The starting design is a nanobody set against the ribosomal RNA small subunit methyltransferase G of Pseudomonadota. All three of its CDR loops meet a patch of strands and neighbouring helices on the target.

Target sequence: MGENLNLSKSEKALLKKGVIALGLSHSNEEIEQQSKYLELLLEANKNINLTGITQPKEAVIKHTLDSLSASKAIEGSKIIDIGSGGGTPGIPLAIANPDKHFYLIDSVLKKTNFLDEATKALGLKNTTVICQRGERINNISADTVVSRAFGSLNYLIDASKKMVTKNGLFLAMKGKIKHEEINELMKDFSVLQIQEIKVPYLEATRHFVFIKRK

Starting nanobody: QLQLQESGPGLVKPSETLSLTCTVSGGSISTDYTNWGWIRQPPGKGLEWIGHILFGEYTNYNPSLENRVTISVDTSKNQFSLKLSSVTAADTAVYYCARLGWSPKRGFYIDYRGQGTLVTVSS

Modelled complex:
């Protein structure tokens, strides 16, 4: 069952409008997949504590639209979502980008069990779920690693650098950015750009931090 | 609206420090997340990136120049500056200050640029 947490017609309309405001297009099937993902997330959250957000409207904005804001920033065909947790940004991005392959990586078994169940229920053919610490994975070569709420920039780099190509992109999705985080960045890496991002219907400030190996 | 203007001496003696200032008008250096930088064009050659400063204090320098270059910001004057020490004739060039953009598709690109100022290194 899932009827307790189903998105209302107005919440689906908000999702549709937000996708358009991001400059993206979704088929009716893709809109239903995004909606179903949120319903699965909120239901599992009753038992697994995947998110502090419990209201469907807030989840549309802060999970789905927030995740989709990275859709035009990811590069290449192989994408890592490191510390994927409940699947943001990776699952919304995988729905929006069927021609790219997404590795959903988290070290916590309960979280990757949810990711497996959600991706199967959504019928996604372009995802691989991995329950492992990123620094221990040595057989993936991705073009972009993306993260949301994954700690410091250096932690992101340490957890993922072995899995990213020489010219690959590290994309950190941040609320606020502290000077110390950038000043402490490992010497072999540089911040190329910090971009302020407007997420539809979200008043809070968001930023993308673009990092590459020197 | 955004305007960048280079200023500083046009003649510098060998072994001395080249010092240039970029005054920014129509925008604010201290409140945005953009890259503010210096590029130069030696006579008969292409553009050479010198370095830039991001977020008011995070500097990146061309490795070939990094031991001689300092880029800094004066937020009270809305200016950023270049110091290049121990100059030789090879440092003769037109120097430009710039706002640099970056995107995954384009890489670094010049968003806005000043008119440039010729600096000649000569005894």
């Amino acid at each position: 069952m899932g009827e307790n947490l189903n998105l209302s017609k107005s919440e689906k309309a908000l999702l549709k409008k937000g996708v358009i405001a991001l400059g993206l297009s979704h088929s009716n099937e893709e809109i239903e997949q995004q909606s179903k993902y949120l319903e699965l997330l909120l239901e599992a959250n009753k038992n697994i504590n995947l998110t502090g957000i419990t209201q469907p409207k807030e989840a549309v904005i802060k999970h789905t639209l927030d995740s989709l804001s990275a859709s035009k920033a990811i590069e290449g065909s192989k994408i890592i979502d490191i510390g994927s947790g409940g699947g943001t940004p990776g699952i919304p991005l995988a729905i929006a980008n069927p021609d790219k392959h997404f590795y959903l990586i988290d070290s916590v078994l309960k979280k990757t069990n949810f990711l497996d169940e959600a991706t199967k229920a959504l019928g996604l053919k372009n995802t691989t779920v991995i329950c492992q610490r990123g620094e221990r994975i040595n057989n993936i070569s991705a073009d972009t690693v993306v993260s949301r709420a994954f700690g410091s920039l250096n932690y992101l780099i340490d957890a993922s650098k072995k899995m990213v190509t020489k010219n690959g992109l590290f994309l950190a999705m941040k609320g606020k950015i502290k000077h110390e985080e950038i000043n402490e960045l490992m010497k072999d890496f540089s911040v190329l750009q910090i971009q302020e991002i407007k997420v539809p219907y979200l008043e809070a400030t968001r930023h993308f931090v673009f990092i590459k190996r020197k | 609206q955004l305007q960048l203007q280079e200023s500083g001496p046009g003649l510098v003696k060998p072994s001395e420090t080249l010092s240039l200032t970029c005054t920014v008008s129509g925008g604010s250096i201290s409140t945005d997340y953009t890259n503010w930088g210096w590029i130069r064009q030696p006579p008969g050659k292409g553009l050479e990136w010198i370095g830039h400063i991001l977020f008011g204090e995070y500097t990146n320098y061309n490795p070939s120049l990094e031991n001689r270059v300092t880029i800094s910001v004066d937020t009270s004057k809305n200016q950023f500056s270049l110091k290049l020490s121990s100059v030789t004739a090879a440092d003769t060039a037109v120097y430009y200050c710039a706002r640099l953009g970056w995107s995954p598709k384009r890489g670094f690109y010049i968003d806005y640029r000043g008119q440039g100022t010729l600096v000649t290194v000569s005894s």

Residues are numbered sequentially along each chain, not by an antibody scheme. The site centres on the target's strand from Val191 to Ile194. The binder reaches it with Tyr33 and Asn35 from CDR1, Leu54, Phe55 and Tyr58 from CDR2, and Trp102 and Phe108 from CDR3. On the flanks, binder Glu57 meets the target helix carrying His179 and Asn183, while binder Pro104 rests against the target's Glu75 and Phe210.

Each mutant is made from the best design so far, called the parent, and compared with it. All structures and changes in binding are computed, not measured.

## Asn60Ser

Asn60Ser, in CDR2, is predicted to impair binding. The asparagine only grazes the target's Ser190 and Val191, and serine makes no lasting contact at all. The shorter side chain may simply fall out of reach, though such faint contacts are thin evidence.

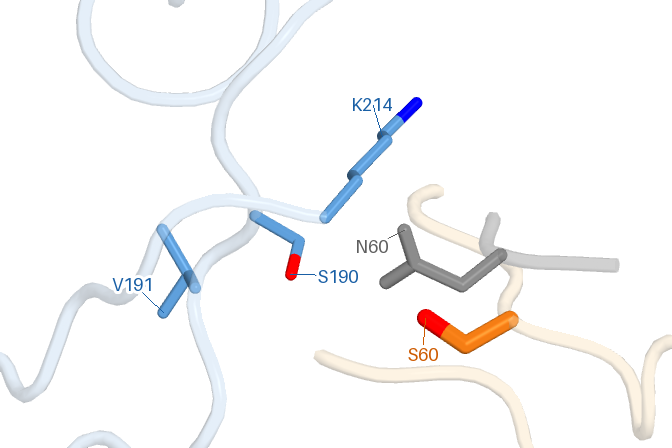
Asn60Ser, with the old side chain in gray, the new one in orange, and the target's Ser190, Val191 and Lys214 in blue. Each close-up shows one of several predicted models, with close polar atoms joined by dashes; a bond that most other predictions lack is treated as absent in the text.

## Glu57Ser

With Glu57Ser in CDR2, computed binding goes up. Glutamate leans on the target's His179 and hydrogen bonds to both it and Asn183, whereas serine keeps only the bond to Asn183. Lost contacts do not explain a gain, but a small neutral residue may cost less to hold here than a flexible, charged one. This mutant becomes the parent.

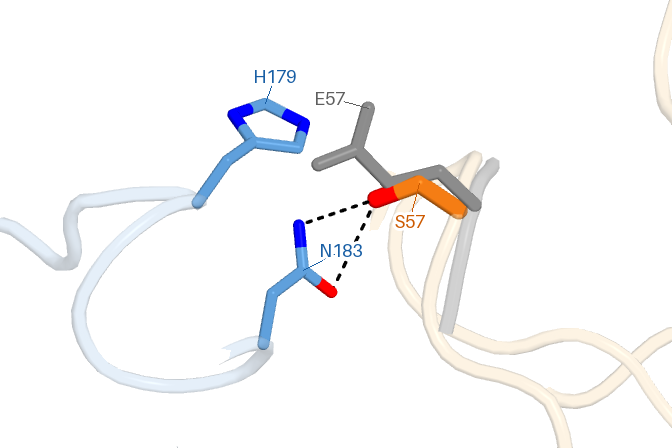
Glu57Ser beside the target's His179 and Asn183.

## Trp102Gln

Trp102Gln, in CDR3, comes out far behind in the prediction. Tryptophan spreads its rings across the target's Leu192, Gln193, Phe210 and Lys212. With glutamine, the nanobody cannot be placed reliably, so there are no new contacts to read. The broad aromatic surface probably serves as an anchor.

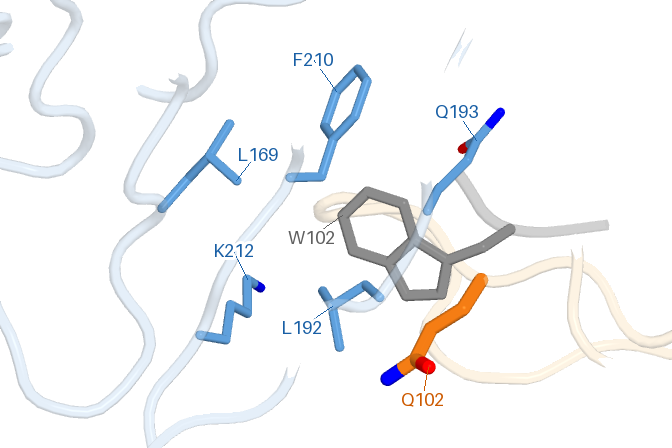
Trp102Gln among the target's Leu169, Leu192, Gln193, Phe210 and Lys212.

## Tyr33Leu

Tyr33Leu, in CDR1, leaves predicted binding about the same. Tyrosine lies against the target's Ile194 and His207 and hydrogen bonds to the histidine. Leucine keeps Ile194 and trades His207 for Glu196, which suggests that covering Ile194 matters more than the hydrogen bond. The parent keeps its tyrosine.

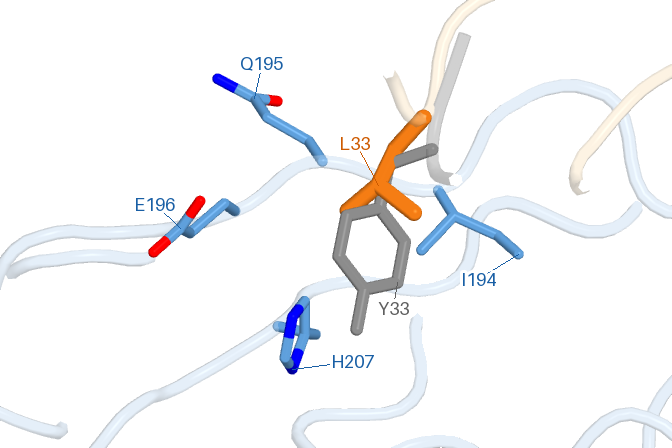
Tyr33Leu with the target's Ile194, Glu196 and His207.

## Gly101Tyr

Predicted binding is stronger with Gly101Tyr in CDR3. Glycine has no stable contact, while tyrosine settles against the target's Gln193. Binder Tyr33 and Trp102 also gain backbone hydrogen bonds to Gln193, and Trp102 reaches the target's Leu169, so the new side chain may help seat the whole loop. The substitution joins Glu57Ser in the parent.

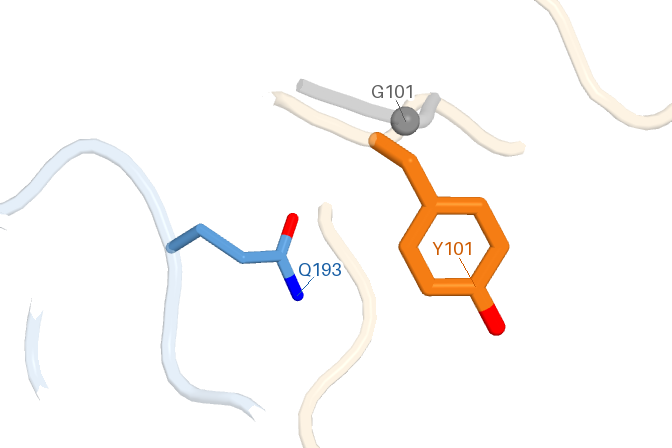
Gly101Tyr next to the target's Gln193.

## Tyr101Ala

Tyr101Ala is inferior to the new parent by the score. Where tyrosine rests on the target's Gln193, alanine hardly reaches it. A methyl group seems too small to do the same job, and tyrosine stays.

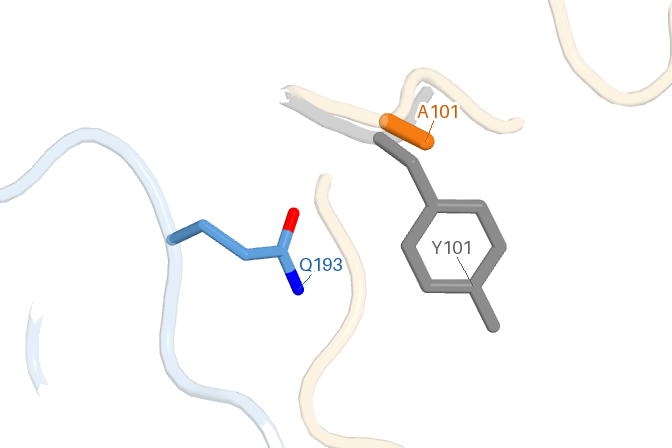
Tyr101Ala next to the target's Gln193.

## Ser103Ile

Ser103Ile, in CDR3, is predicted to improve binding. Neither residue holds a contact with the target, so the effect looks indirect. The backbone of binder Lys105 gains a hydrogen bond to the target's Glu75, while binder Leu54, Ser57 and Pro104 lose their contacts with Val191, Asn183 and Glu75, respectively. Branched isoleucine may favor a useful loop shape, but the contacts do not settle it. The parent is now Glu57Ser/Gly101Tyr/Ser103Ile.

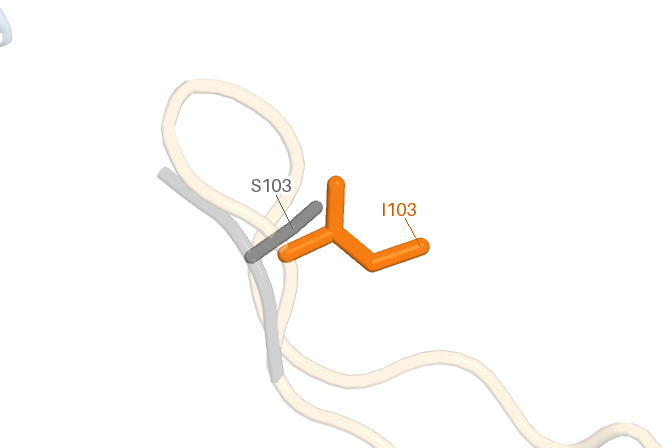
Ser103Ile, with no target residue close enough to be drawn.

## Pro104Val

Computed binding drops sharply with Pro104Val in CDR3. Proline sits against the target's Ala73 and Phe210; valine touches both and adds Glu75. CDR2 also gains contacts, yet binder Trp102 loses the target's Leu169. Proline's ring restricts the backbone, and that restraint may be what positions the tryptophan.

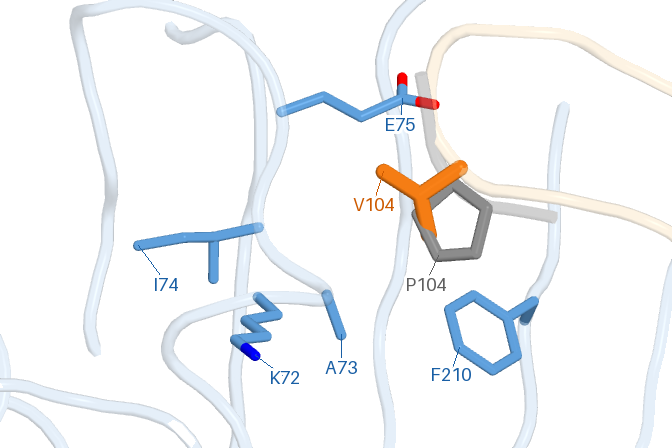
Pro104Val near the target's Ala73, Glu75 and Phe210.

## Asn35Ser

Asn35Ser, in CDR1, weakens predicted binding. Asparagine hydrogen bonds to the target's Gln193 and the backbone of Leu192, whereas serine merely brushes Gln193. Binder Leu54 also shifts from the target's Ile194 to Val191. Serine is polar too, but probably too short to replace an amide that can donate and accept bonds at the strand.

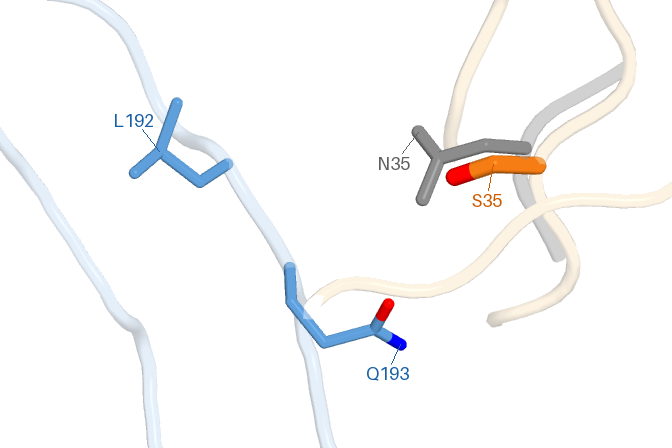
Asn35Ser facing the target's Leu192 and Gln193.

## Tyr33Leu in the current parent

Tyr33Leu, now made alongside the altered CDR3, comes out about level in the prediction. Leucine again keeps the target's Ile194 and exchanges His207 for Glu196. The bond from this position's backbone to the target's Gln193 survives, as it needs no particular side chain. Tyrosine is retained.

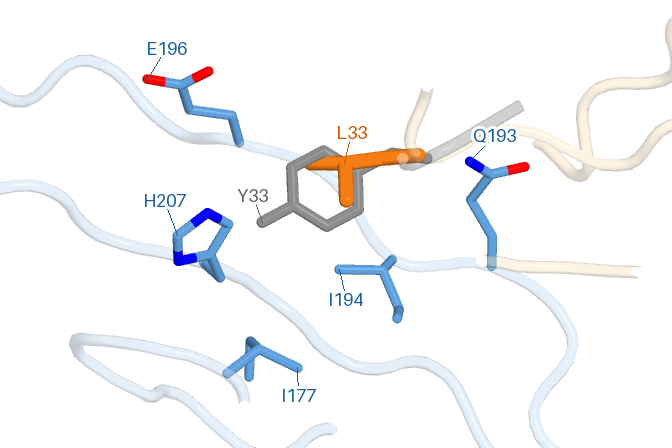
Tyr33Leu with the target's Gln193, Ile194, Glu196 and His207.

## Tyr58Phe

With Tyr58Phe in CDR2, computed binding goes down. Both rings lie against the target's Ile182 and Val191, and phenylalanine adds Ser190, but the hydrogen bond to the Val191 backbone disappears. Since the two residues differ only by a hydroxyl, that bond is the likely cause.

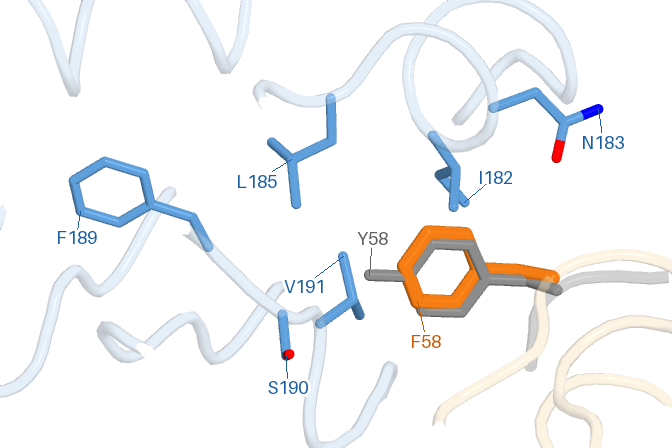
Tyr58Phe beside the target's Ile182, Ser190 and Val191.

## Pro104Ala

Pro104Ala is far inferior by the score. Alanine gives up proline's contacts with the target's Ala73 and Phe210 and touches Glu75 instead. As with valine, CDR2 gains contacts while binder Trp102 parts from the target's Leu169. Similar results from two different side chains point to proline's hold on the loop shape.

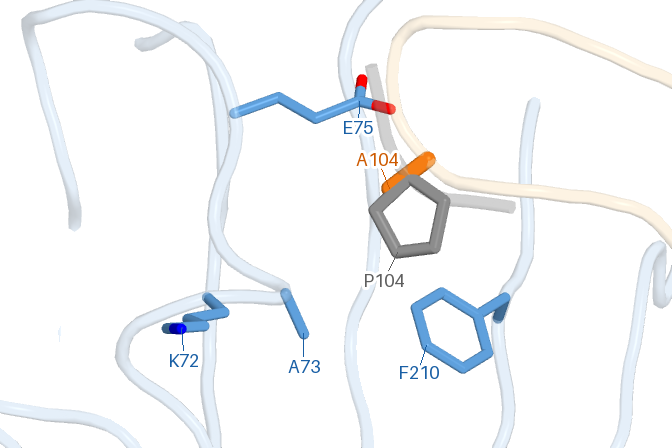
Pro104Ala near the target's Lys72, Ala73, Glu75 and Phe210.

## Tyr101Val

Tyr101Val makes little difference to predicted binding. In this parent, tyrosine only skims the target's Gln193, and valine does likewise. Taken with the earlier glycine and alanine results, this suggests the position benefits from some bulk but needs no aromatic ring. The parent is unchanged.

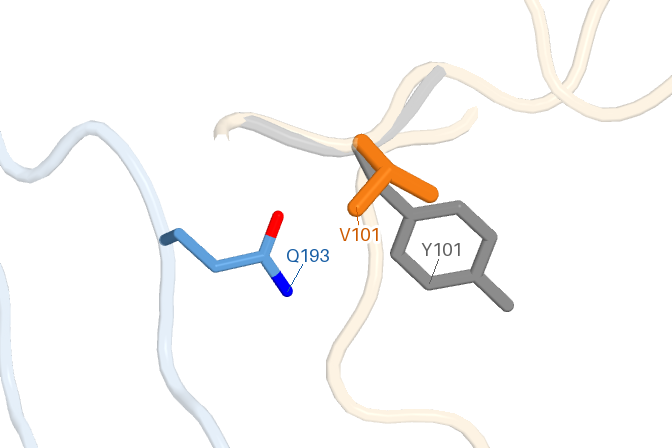
Tyr101Val next to the target's Gln193.

## Tyr58Asn

Tyr58Asn falls behind in the prediction. Like tyrosine, asparagine touches the target's Ile182 and Val191 and bonds to the Val191 backbone, but binder Asn60 loses its own bond to that backbone. Read alongside phenylalanine, the result suggests that the large ring and the polar tip both count.

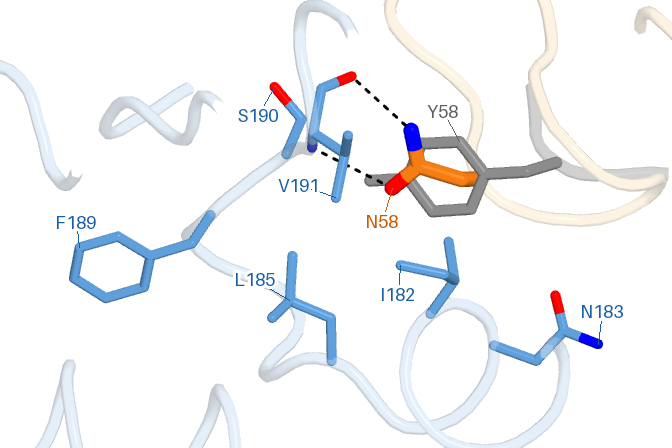
Tyr58Asn beside the target's Ile182, Ser190 and Val191.

## Asn60Gln

Computed binding holds roughly steady with Asn60Gln. Asparagine's hydrogen bond to the target's Val191 backbone gives way to glutamine's contact with Ser190. Binder Leu54, Phe55 and Ser57 gain contacts that might compensate, although the same gains appear in mutants that fare poorly. Asparagine stays.

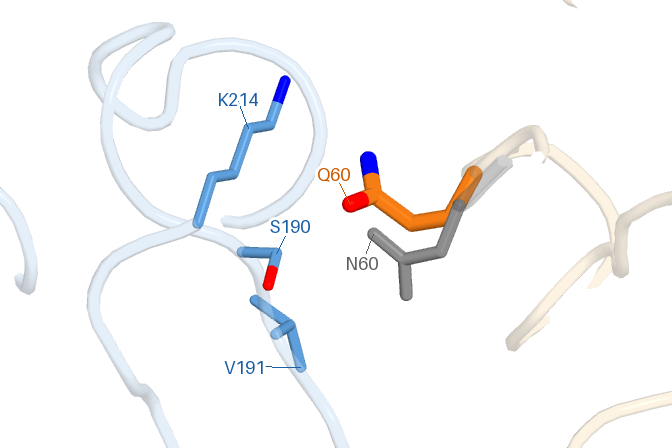
Asn60Gln with the target's Ser190, Val191 and Lys214.

## Asn60Arg

Predicted binding is weaker with Asn60Arg. Arginine stretches over the target's Ser190 and Leu192 and gives up the bond to the Val191 backbone. Glutamine loses that bond without penalty, so arginine's size or positive charge is the more plausible problem.

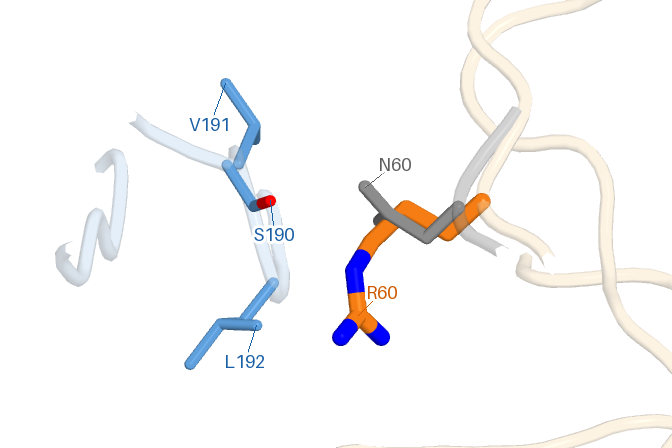
Asn60Arg with the target's Ser190, Val191 and Leu192.

## What this target wants

The best design is Glu57Ser/Gly101Tyr/Ser103Ile. Its predicted binding is far stronger than that of the starting nanobody, and its interface is modelled with confidence.

Final nanobody: QLQLQESGPGLVKPSETLSLTCTVSGGSISTDYTNWGWIRQPPGKGLEWIGHILFGSYTNYNPSLENRVTISVDTSKNQFSLKLSSVTAADTAVYYCARLYWIPKRGFYIDYRGQGTLVTVSS

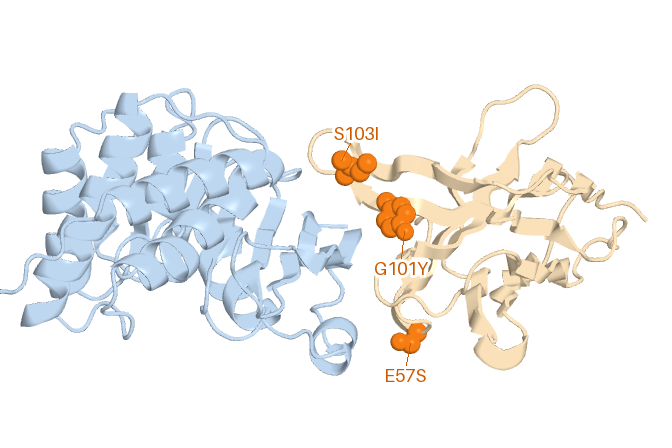
The final complex, with the target in pale blue, the binder in pale orange, and the Glu57Ser/Gly101Tyr/Ser103Ile side chains as orange spheres.

The predictions favor a binder that covers the target's Val191 to Ile194 strand with nonpolar surface while hydrogen bonding to its backbone and to Gln193. Binder Trp102 and Pro104 matter most among the positions tested: a broad aromatic over the target's Leu169, Leu192 and Phe210, and a proline that appears to hold it there. Along the strand, the preferred binder residues are asparagine at 35, tyrosine with both ring and hydroxyl at 58, and a neutral amide at 60.

Around that core, the predictions prefer serine to glutamate at 57, a side chain larger than alanine at 101, and isoleucine to serine at 103, even without direct contact. Position 33 accepts either tyrosine or leucine over the target's Ile194. They disfavor replacing Trp102 or Pro104, trimming Tyr58, shortening either asparagine to serine, or placing arginine at 60, even when the substitution brings extra contacts elsewhere.